Client: My target is a GyrI-like small molecule binding domain-containing protein from Actinomycetota, and I have a 93-residue minibinder against it.

Target: MAKVDLTQQVEAYRARVGRFDVVTVPPLTYLMVDGHGDPNTSDAYRDAVSSVFPLAYALKFLSKRELDRDYGVPPLEALWSADDMAAFTTTRDTSRWDWTLLNLVPGWVSPEHVEAARAQVARKGGAPVLDAVRLEPFDEGLVVQTLHVGPYDAEGPVLATLHDEVIPGRGLRMTGRHHEVYLNDARRTAPERLRTILRQPVEPVEPVEPELP

Starting binder: NFRELLDEAEELYDEVEEFYELIQKTPKPYIEYEIELMVLVLEYDELREEFVEEYEKNGDSLTEEEREEAEEIMRLLREILEILQKIKERLSQ

Here is the predicted structure of the unmutated complex.
């Protein structure tokens, strides 16, 4: 049987370098887990990844075996926030970041399927924050996004352009959290070839009506 | 069926071998390498379980072609596990 690519029909999983596209992200459902701190060094990030991936794969295996519906585990995604926007763009002080890891799941998956997969992972052990991984629908809606090709620490300038020039220039304002989709595996891809979707939820700014004298 | 499992085993072998070559070229381990090893081990465990399940389903009614495919799958699974163990040992240094 053929594996389903969960992202194939979703425009928001495609982006181009040098272009800032306004797209609507449809309602999607993810495995999610929250954390705080430096993703490069913190135990919290390691524990989250070590819990979300076993659950994602157990769910994929359950879907293949019990539902006769196989799919590829989609790319890892993250939502990022900090108490100061400079922590994302200019200083990139990763120790101050709050994050949520996301992994897209198919529409045919139910909470009951996730709980069965969770029980299987729990019996095997090794998933430190497994109980914190949740199934959550997320309606991100209208966004502006672009493709960054290159090292993660080179994202600052393109994010500044997105936030300071593109979004205001299109009559939009930022909402929600900064969102990244990691399209290829950093472990098998040289930093200069990494492909990351950089996404910012937005909403239209209403024009100010002129005041009458 | 065994043909599909053999194709999956060959694909996993290529991925594991490529990863092993990558980590040998890298002077320092990264957390991403530990995550990749975890993913590859999960894929190996699933493939092994699917193979055992398929083998038990057919019992002693395997065709000659299926028997040859099953033997090759077993060989690939052993080689994959050996490489995964080498990766783990390398990342522990």
């Amino acid at each position: 049987m053929a594996k389903v690519d969960l992202t194939q029909q979703v425009e928001a999983y495609r982006a181009r370098v040098g272009r800032f596209d306004v797209v609507t992200v449809p309602p999607l459902t993810y495995l999610m887990v929250d954390g705080h701190g430096d993703p490069n060094t913190s135990d919290a990030y390691r524990d989250a990844v070590s819990s979300v991936f076993p659950l994602a794969y157990a769910l994929k295996f359950l879907s293949k075996r019990e539902l006769d519906r196989d799919y590829g585990v989609p790319p890892l995604e993250a939502l990022w926030s900090a108490d100061d926007m400079a922590a994302f763009t200019t200083t990139r002080d990763t120790s101050r970041w709050d994050w949520t890891l996301l992994n897209l799941v198919p529409g045919w998956v139910s909470p009951e399927h996730v709980e069965a997969a969770r029980a299987q992972v729990a019996r095997k052990g090794g998933a430190p924050v497994l109980d914190a991984v949740r199934l959550e629908p997320f309606d991100e809606g209208l966004v502006v996004q672009t493709l960054h090709v290159g090292p993660y620490d080179a994202e600052g300038p393109v994010l500044a352009t997105l936030h300071d020039e593109v979004i205001p220039g299109r009559g939009l304002r930022m909402t929600g959290r900064h969102h990244e989709v990691y399209l290829n595996d950093a472990r098998r891809t040289a930093p200069e070839r990494l492909r990351t979707i950089l996404r910012q939820p937005v909403e239209p700014v209403e024009p100010v009506e002129p005041e009458l004298p | 069926n065994f043909r599909e499992l053999l194709d999956e085993a060959e694909e996993l072998y290529d991925e594991v071998e490529e990863f092993y070559e990558l980590i040998q070229k890298t002077p320092k381990p990264y957390i991403e390498y530990e995550i990749e090893l975890m993913v590859l081990v999960l894929e190996y465990d699933e493939l092994r379980e699917e193979f055992v399940e398929e083998y038990e389903k057919n019992g002693d009614s395997l065709t000659e072609e299926e028997r040859e495919e099953a033997e090759e799958i077993m060989r690939l699974l052993r080689e994959i596990l050996e490489i995964l163990q080498k990766i783990k040992e390398r990342l522990s240094q």

Where does it sit?

Consultant: Mainly its second helix lies along the target's helical stretch from R46 to R65, and also reaches the loop carrying R187 and R188. The site mixes exposed nonpolar side chains with basic ones. All structures and binding outcomes here are computational estimates, not measurements. Each variant is compared with the template, the best design so far.

Client: Binder I31 rests against target R46. What does I31L do?

Consultant: It gives a better predicted binder, which becomes the template. L31 packs against target Y45 instead; leucine branches farther from the backbone, which may help it reach the ring.

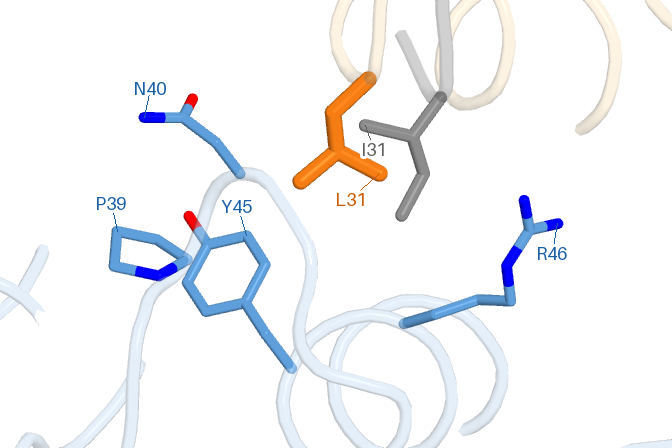
I31L near target P39, N40, Y45 and R46, with the old side chain gray, the new one orange and target residues blue. Only one of the repeated predictions is pictured each time, with dashes for its possible hydrogen bonds; a bond that most other predictions lack is treated as absent in the text.

Client: And E50Y? In this template, the glutamate only grazes target K64 and R65.

Consultant: The predicted effect is positive, so Y50 stays. It lies against R65, and binder E8 gains a salt bridge to that arginine. An aromatic face probably suits arginine's flat, charged end.

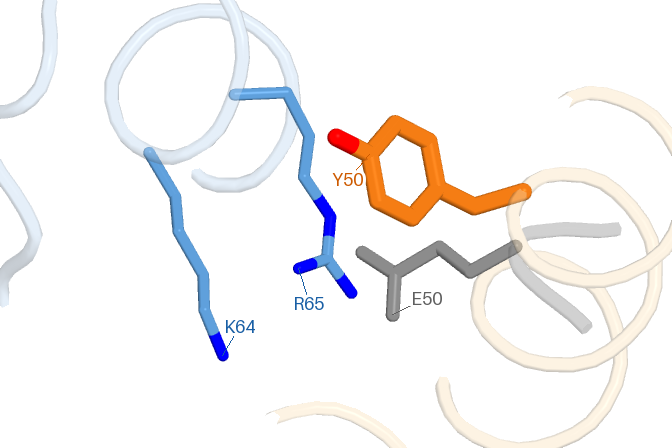
E50Y beside target K64 and R65.

Client: Binder Y33 has no consistent target contact. What about Y33Q?

Consultant: Predicted binding is essentially unchanged, and the template stands. Q33 merely brushes target R187.

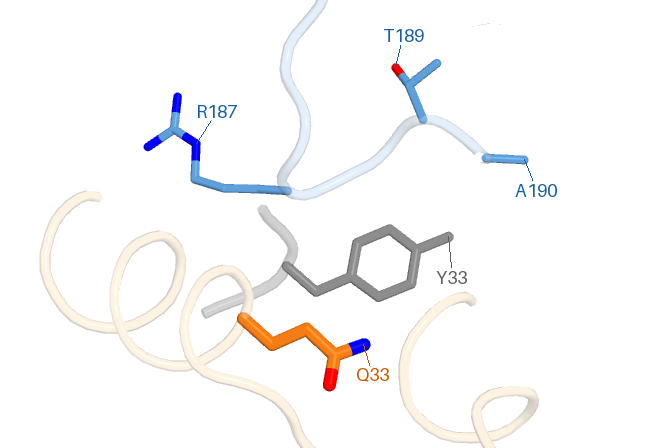
Y33Q beside target R187, T189 and A190.

Client: Suppose E34Y, M38Y, E43I and E49Q come together. On the target, E34 grazes R46, M38 contacts F53 and P54, E43 skims Y57 and F61, and E49 pairs with K124.

Consultant: That is a far poorer predicted binder, and is dropped. Y34 has no stable contact, Y38 hydrogen-bonds to the backbone of target S50 and G126, and I43 packs against Y57 and F61. Q49 loses the K124 salt bridge, though binder D45 gains one. No single mutation can be blamed.

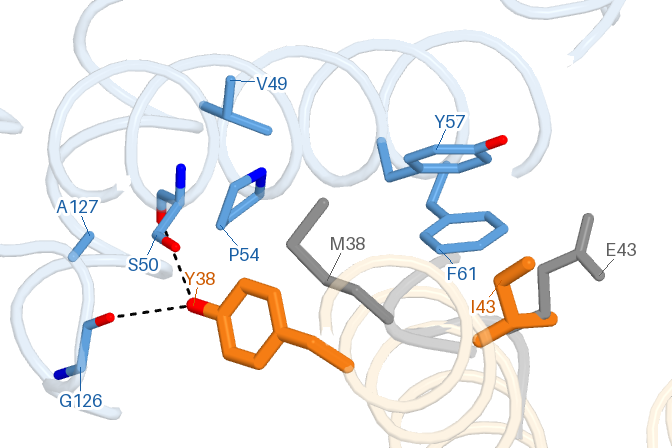
M38Y and E43I among target V49, S50, P54, Y57, F61, G126 and A127.

Client: Binder E46 lies against target F61 and forms a salt bridge with R65. How does E46V fare?

Consultant: The predicted effect is strongly negative, so E46 stays. Valine still touches F61 but cannot pair with R65, and binder M38 loses contact with F53. Glutamate likely fits because it offers both a carbon stem for the ring and a charge for basic neighbors.

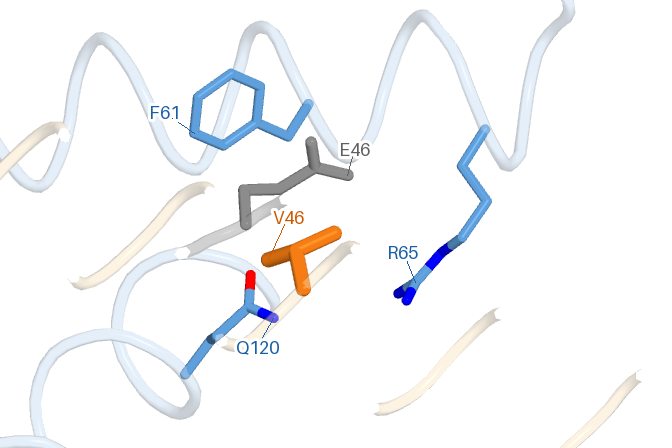
E46V near target F61, R65 and Q120.

Client: What about Y50F, where the tyrosine leans on target R65?

Consultant: The predicted effect is neutral, and Y50 is retained. Phenylalanine makes the same contact, suggesting that the hydroxyl adds little.

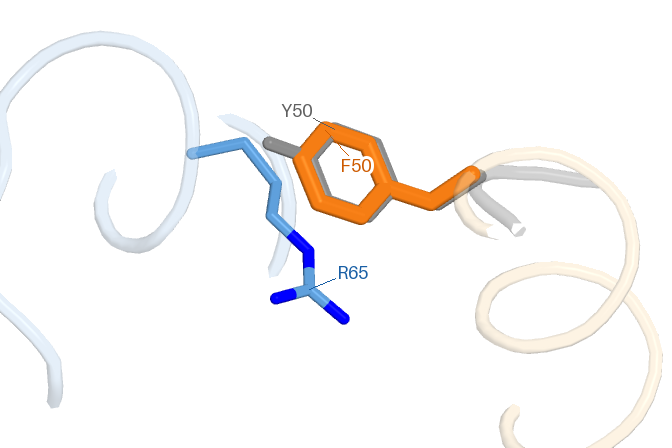
Y50F beside target R65.

Client: And M38L with E49Q? M38 touches target F53 and P54, while E49 pairs with K124.

Consultant: This variant is a much poorer predicted binder and is set aside. L38 contacts V49 instead, Q49 hardly reaches K124, and binder D45 again picks up the salt bridge. Both variants containing E49Q fall sharply, which casts suspicion on the lost charge, but both also alter M38.

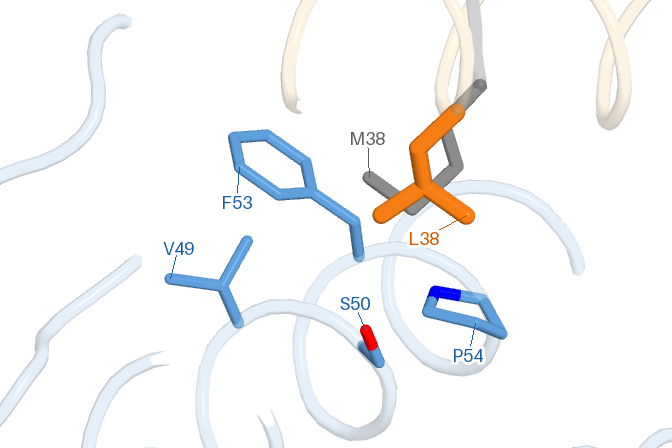
M38L among target V49, S50, F53 and P54.

Client: Consider L22W, L31Q, L42W and Y50F. On the target, L22 contacts R188, L31 now only skims Y45 and R46, L42 covers P54 and Y57, and Y50 meets R65.

Consultant: Their predicted effect is sharply negative, and none is kept. The binder shifts: W22 lies along target R188 to A190, Q31 makes only glancing contacts, W42 meets P54, V121 and K124, and F50 spans F61, K64 and R65. Binder E8 loses its salt bridges to K64 and R65. Tryptophan's bulk may force the move, but that is not isolated.

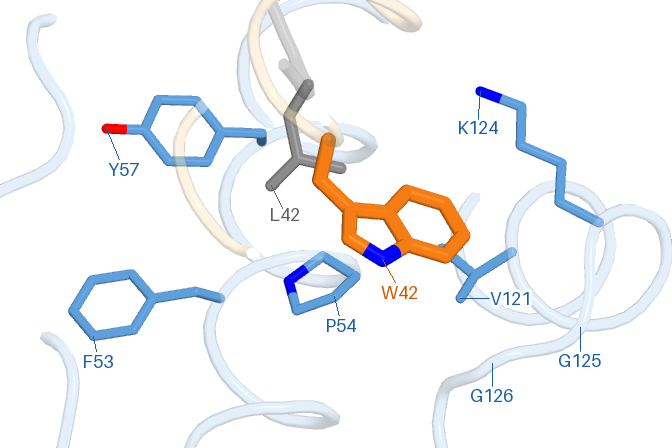
L42W among target F53, P54, Y57, V121 and K124 to G126.

Client: Back at Y33, which lacks a lasting target contact, what does Y33K do?

Consultant: It makes a poorer predicted binder, so Y33 remains. K33 lies against target R187. Since uncharged glutamine is tolerated, repulsion between positive charges is a plausible cause.

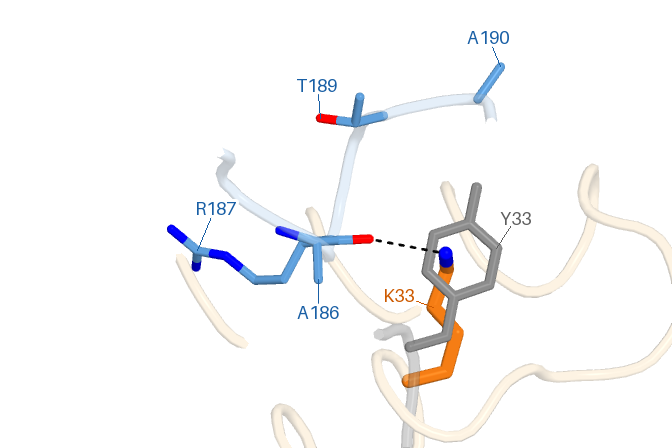
Y33K near target A186, R187, T189 and A190.

Client: What about Y30I with L42A? Y30, in a binder loop, has no regular target contact, and L42 sits on target P54 and Y57.

Consultant: The predicted effect is positive, and both enter the template. The binder repositions, with I30 against target P191, A42 against F53 and P54, and E8 pairing with K3 and K60. Alanine may let the helix settle closer while isoleucine adds a nonpolar contact, though their shares cannot be separated.

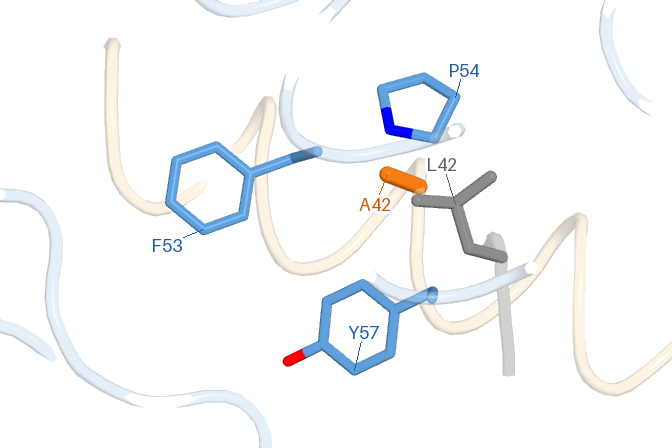
L42A beside target F53, P54 and Y57.

Client: And E32R, V39N, L47M and E53D? On the target, E32 touches Y152 and L194, V39 touches F53, L47 meets F61, and E53 grazes R65.

Consultant: Together they yield a better predicted binder, the new template. R32 packs against target Y182 and L194 and hydrogen-bonds to T196 and the backbone of L183 and R195. N39 keeps F53 and adds a hydrogen bond to Y57, while M47 and D53 preserve the earlier contacts. Arginine's reach and multiple donors offer an explanation, but no variant tests it alone.

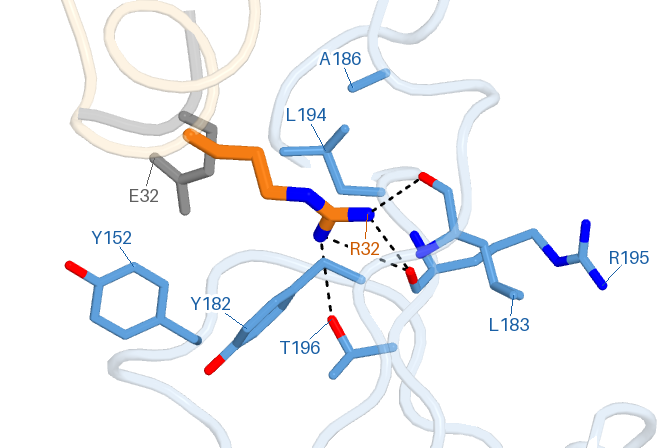
E32R among target Y152, Y182, L183, A186 and L194 to T196.

Client: Binder E43 now hydrogen-bonds to target Y57 and pairs with R187. What happens with E43K?

Consultant: Predicted binding holds about level, and the template stands. K43 packs against Y57 without either polar bond, so those bonds appear dispensable.

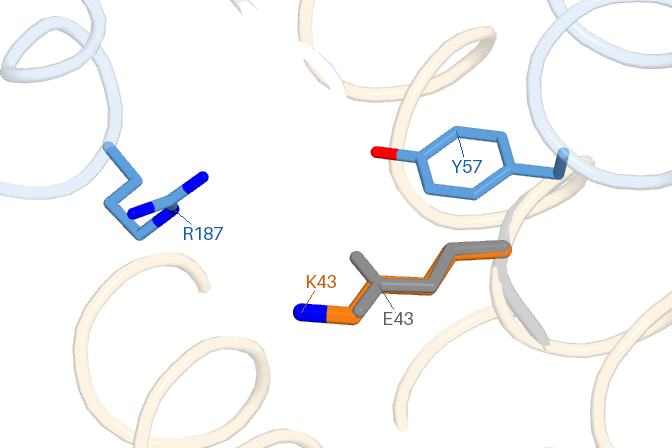
E43K beside target Y57 and R187.

Client: And N58H, where the asparagine has no persistent target contact?

Consultant: The predicted effect is neutral, and N58 stays. Histidine does not engage the target either.

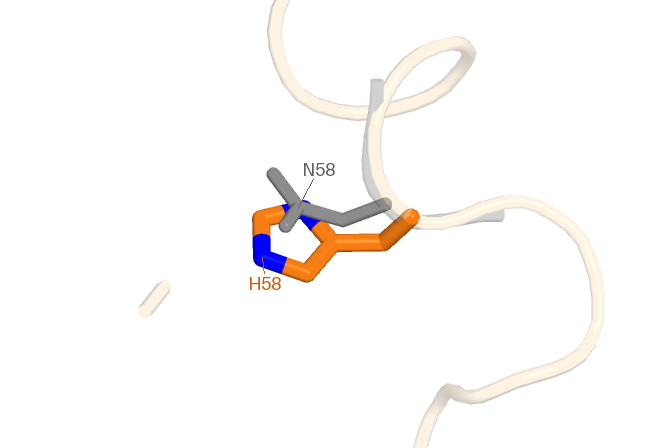
N58H, with no target residue close enough to draw.

Client: Take E8D, E18A, I35V and N39R. On the target, E8 pairs with K60, E18 pairs with R188, I35 touches Y45 and V49, and N39 packs against F53 and hydrogen-bonds to Y57.

Consultant: The prediction hardly moves, so none is adopted. D8 pairs with K3 instead, A18 touches R188 without a salt bridge, and V35 keeps only V49. R39 retains asparagine's contacts but brings positive charge near R187. Gains and losses could be cancelling.

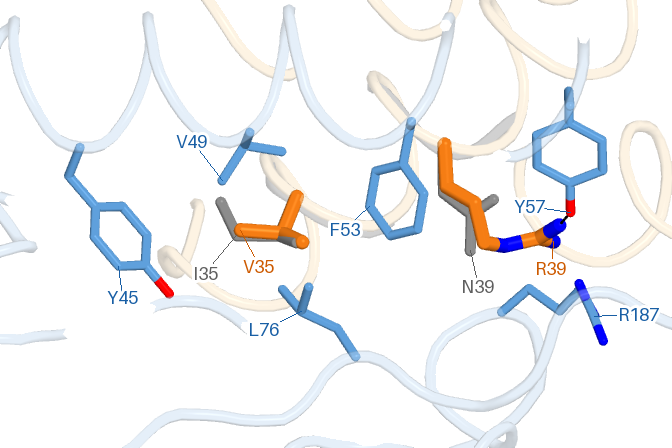
N39R and I35V among target Y45, V49, F53, Y57, L76 and R187.

Client: Binder M38 now rests on target R46 and V49. What of M38I?

Consultant: It is a comparable predicted binder, and M38 remains. I38 contacts V49 and S50, so another nonpolar side chain seems adequate in this pose.

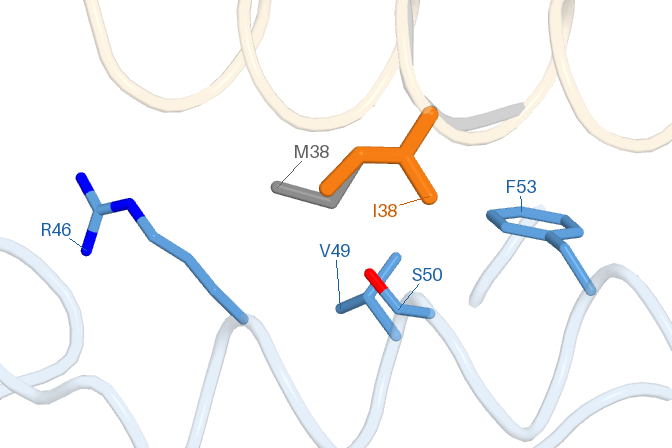
M38I among target R46, V49, S50 and F53.

Client: What does N39A do, given asparagine's packing against target F53 and hydrogen bond to Y57?

Consultant: The predicted effect is neutral, leaving the template as it is. A39 touches only F53, and binder R32 loses its bond to T196. Neither hydrogen bond looks essential.

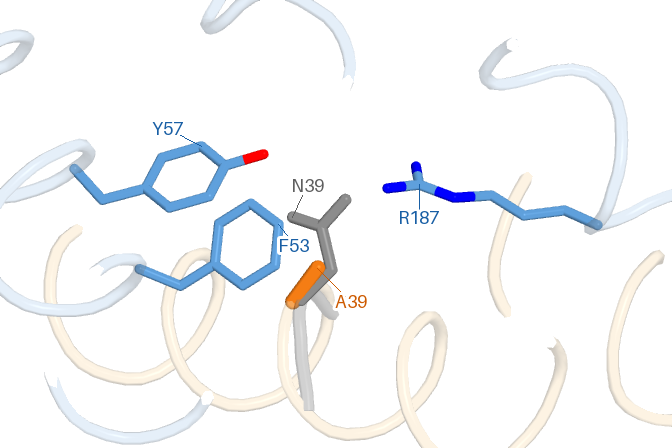
N39A near target F53, Y57 and R187.

Client: And L22V? The leucine lies against target R188 and T189.

Consultant: Predicted binding is much the same, so L22 stays. Valine keeps only R188, while binder F19 gains a backbone hydrogen bond with R187, perhaps compensating.

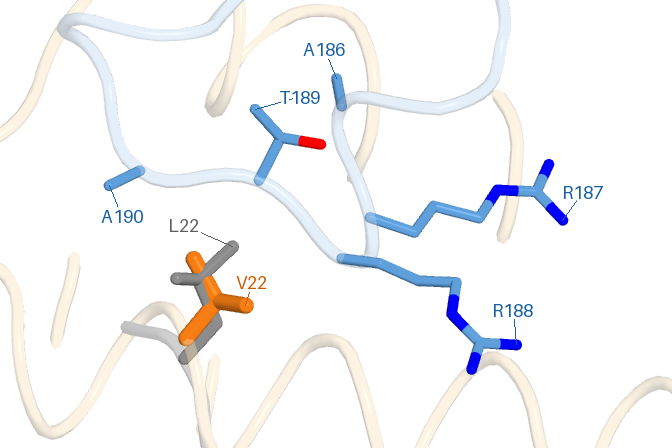
L22V beside target A186 to A190.

Client: Which design comes out best overall?

Consultant: The one carrying Y30I, I31L, E32R, V39N, L42A, E50Y, L47M and E53D. It is a far better predicted binder than the start, with a confidently modelled interface.

Its sequence: NFRELLDEAEELYDEVEEFYELIQKTPKPILRYEIELMNLVAEYDEMREYFVDEYEKNGDSLTEEEREEAEEIMRLLREILEILQKIKERLSQ

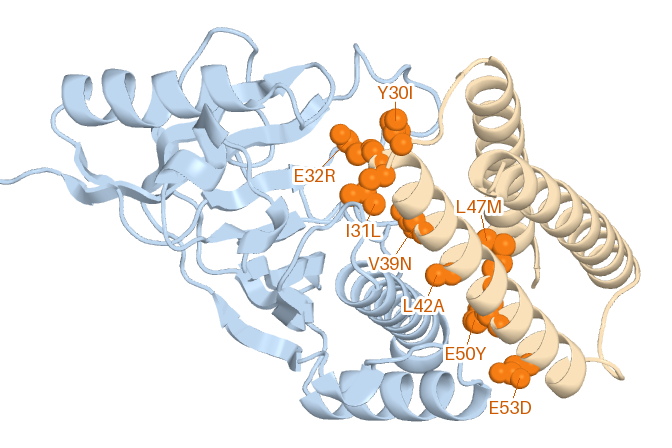
The final complex, with the target pale blue, the binder pale orange and side chains that differ from the start as orange spheres.

Client: So what does this target want from a binder?

Consultant: The predictions favor a helix lying along the target's nonpolar strip, with acids facing the surrounding basic residues. Single mutations support leucine at binder 31 near target Y45, an aromatic ring at 50 against R65, and glutamate at 46, which ends up against F61 and paired with K124. Evidence from combined mutations favors isoleucine at 30 against P191, a small residue at 42 over F53 and P54, and arginine at 32 reaching toward L183 and R195.

Binder 35 and 38 supply nonpolar contact with V49, and E15, E18 and E36 pair with R187 and R188, though these roles are less tested. Positions 22, 39, 43 and 58 tolerate the substitutions tried singly. The predictions argue against valine at 46 and lysine at 33 and, less certainly, against tryptophan at 42 or removing the charge at 49.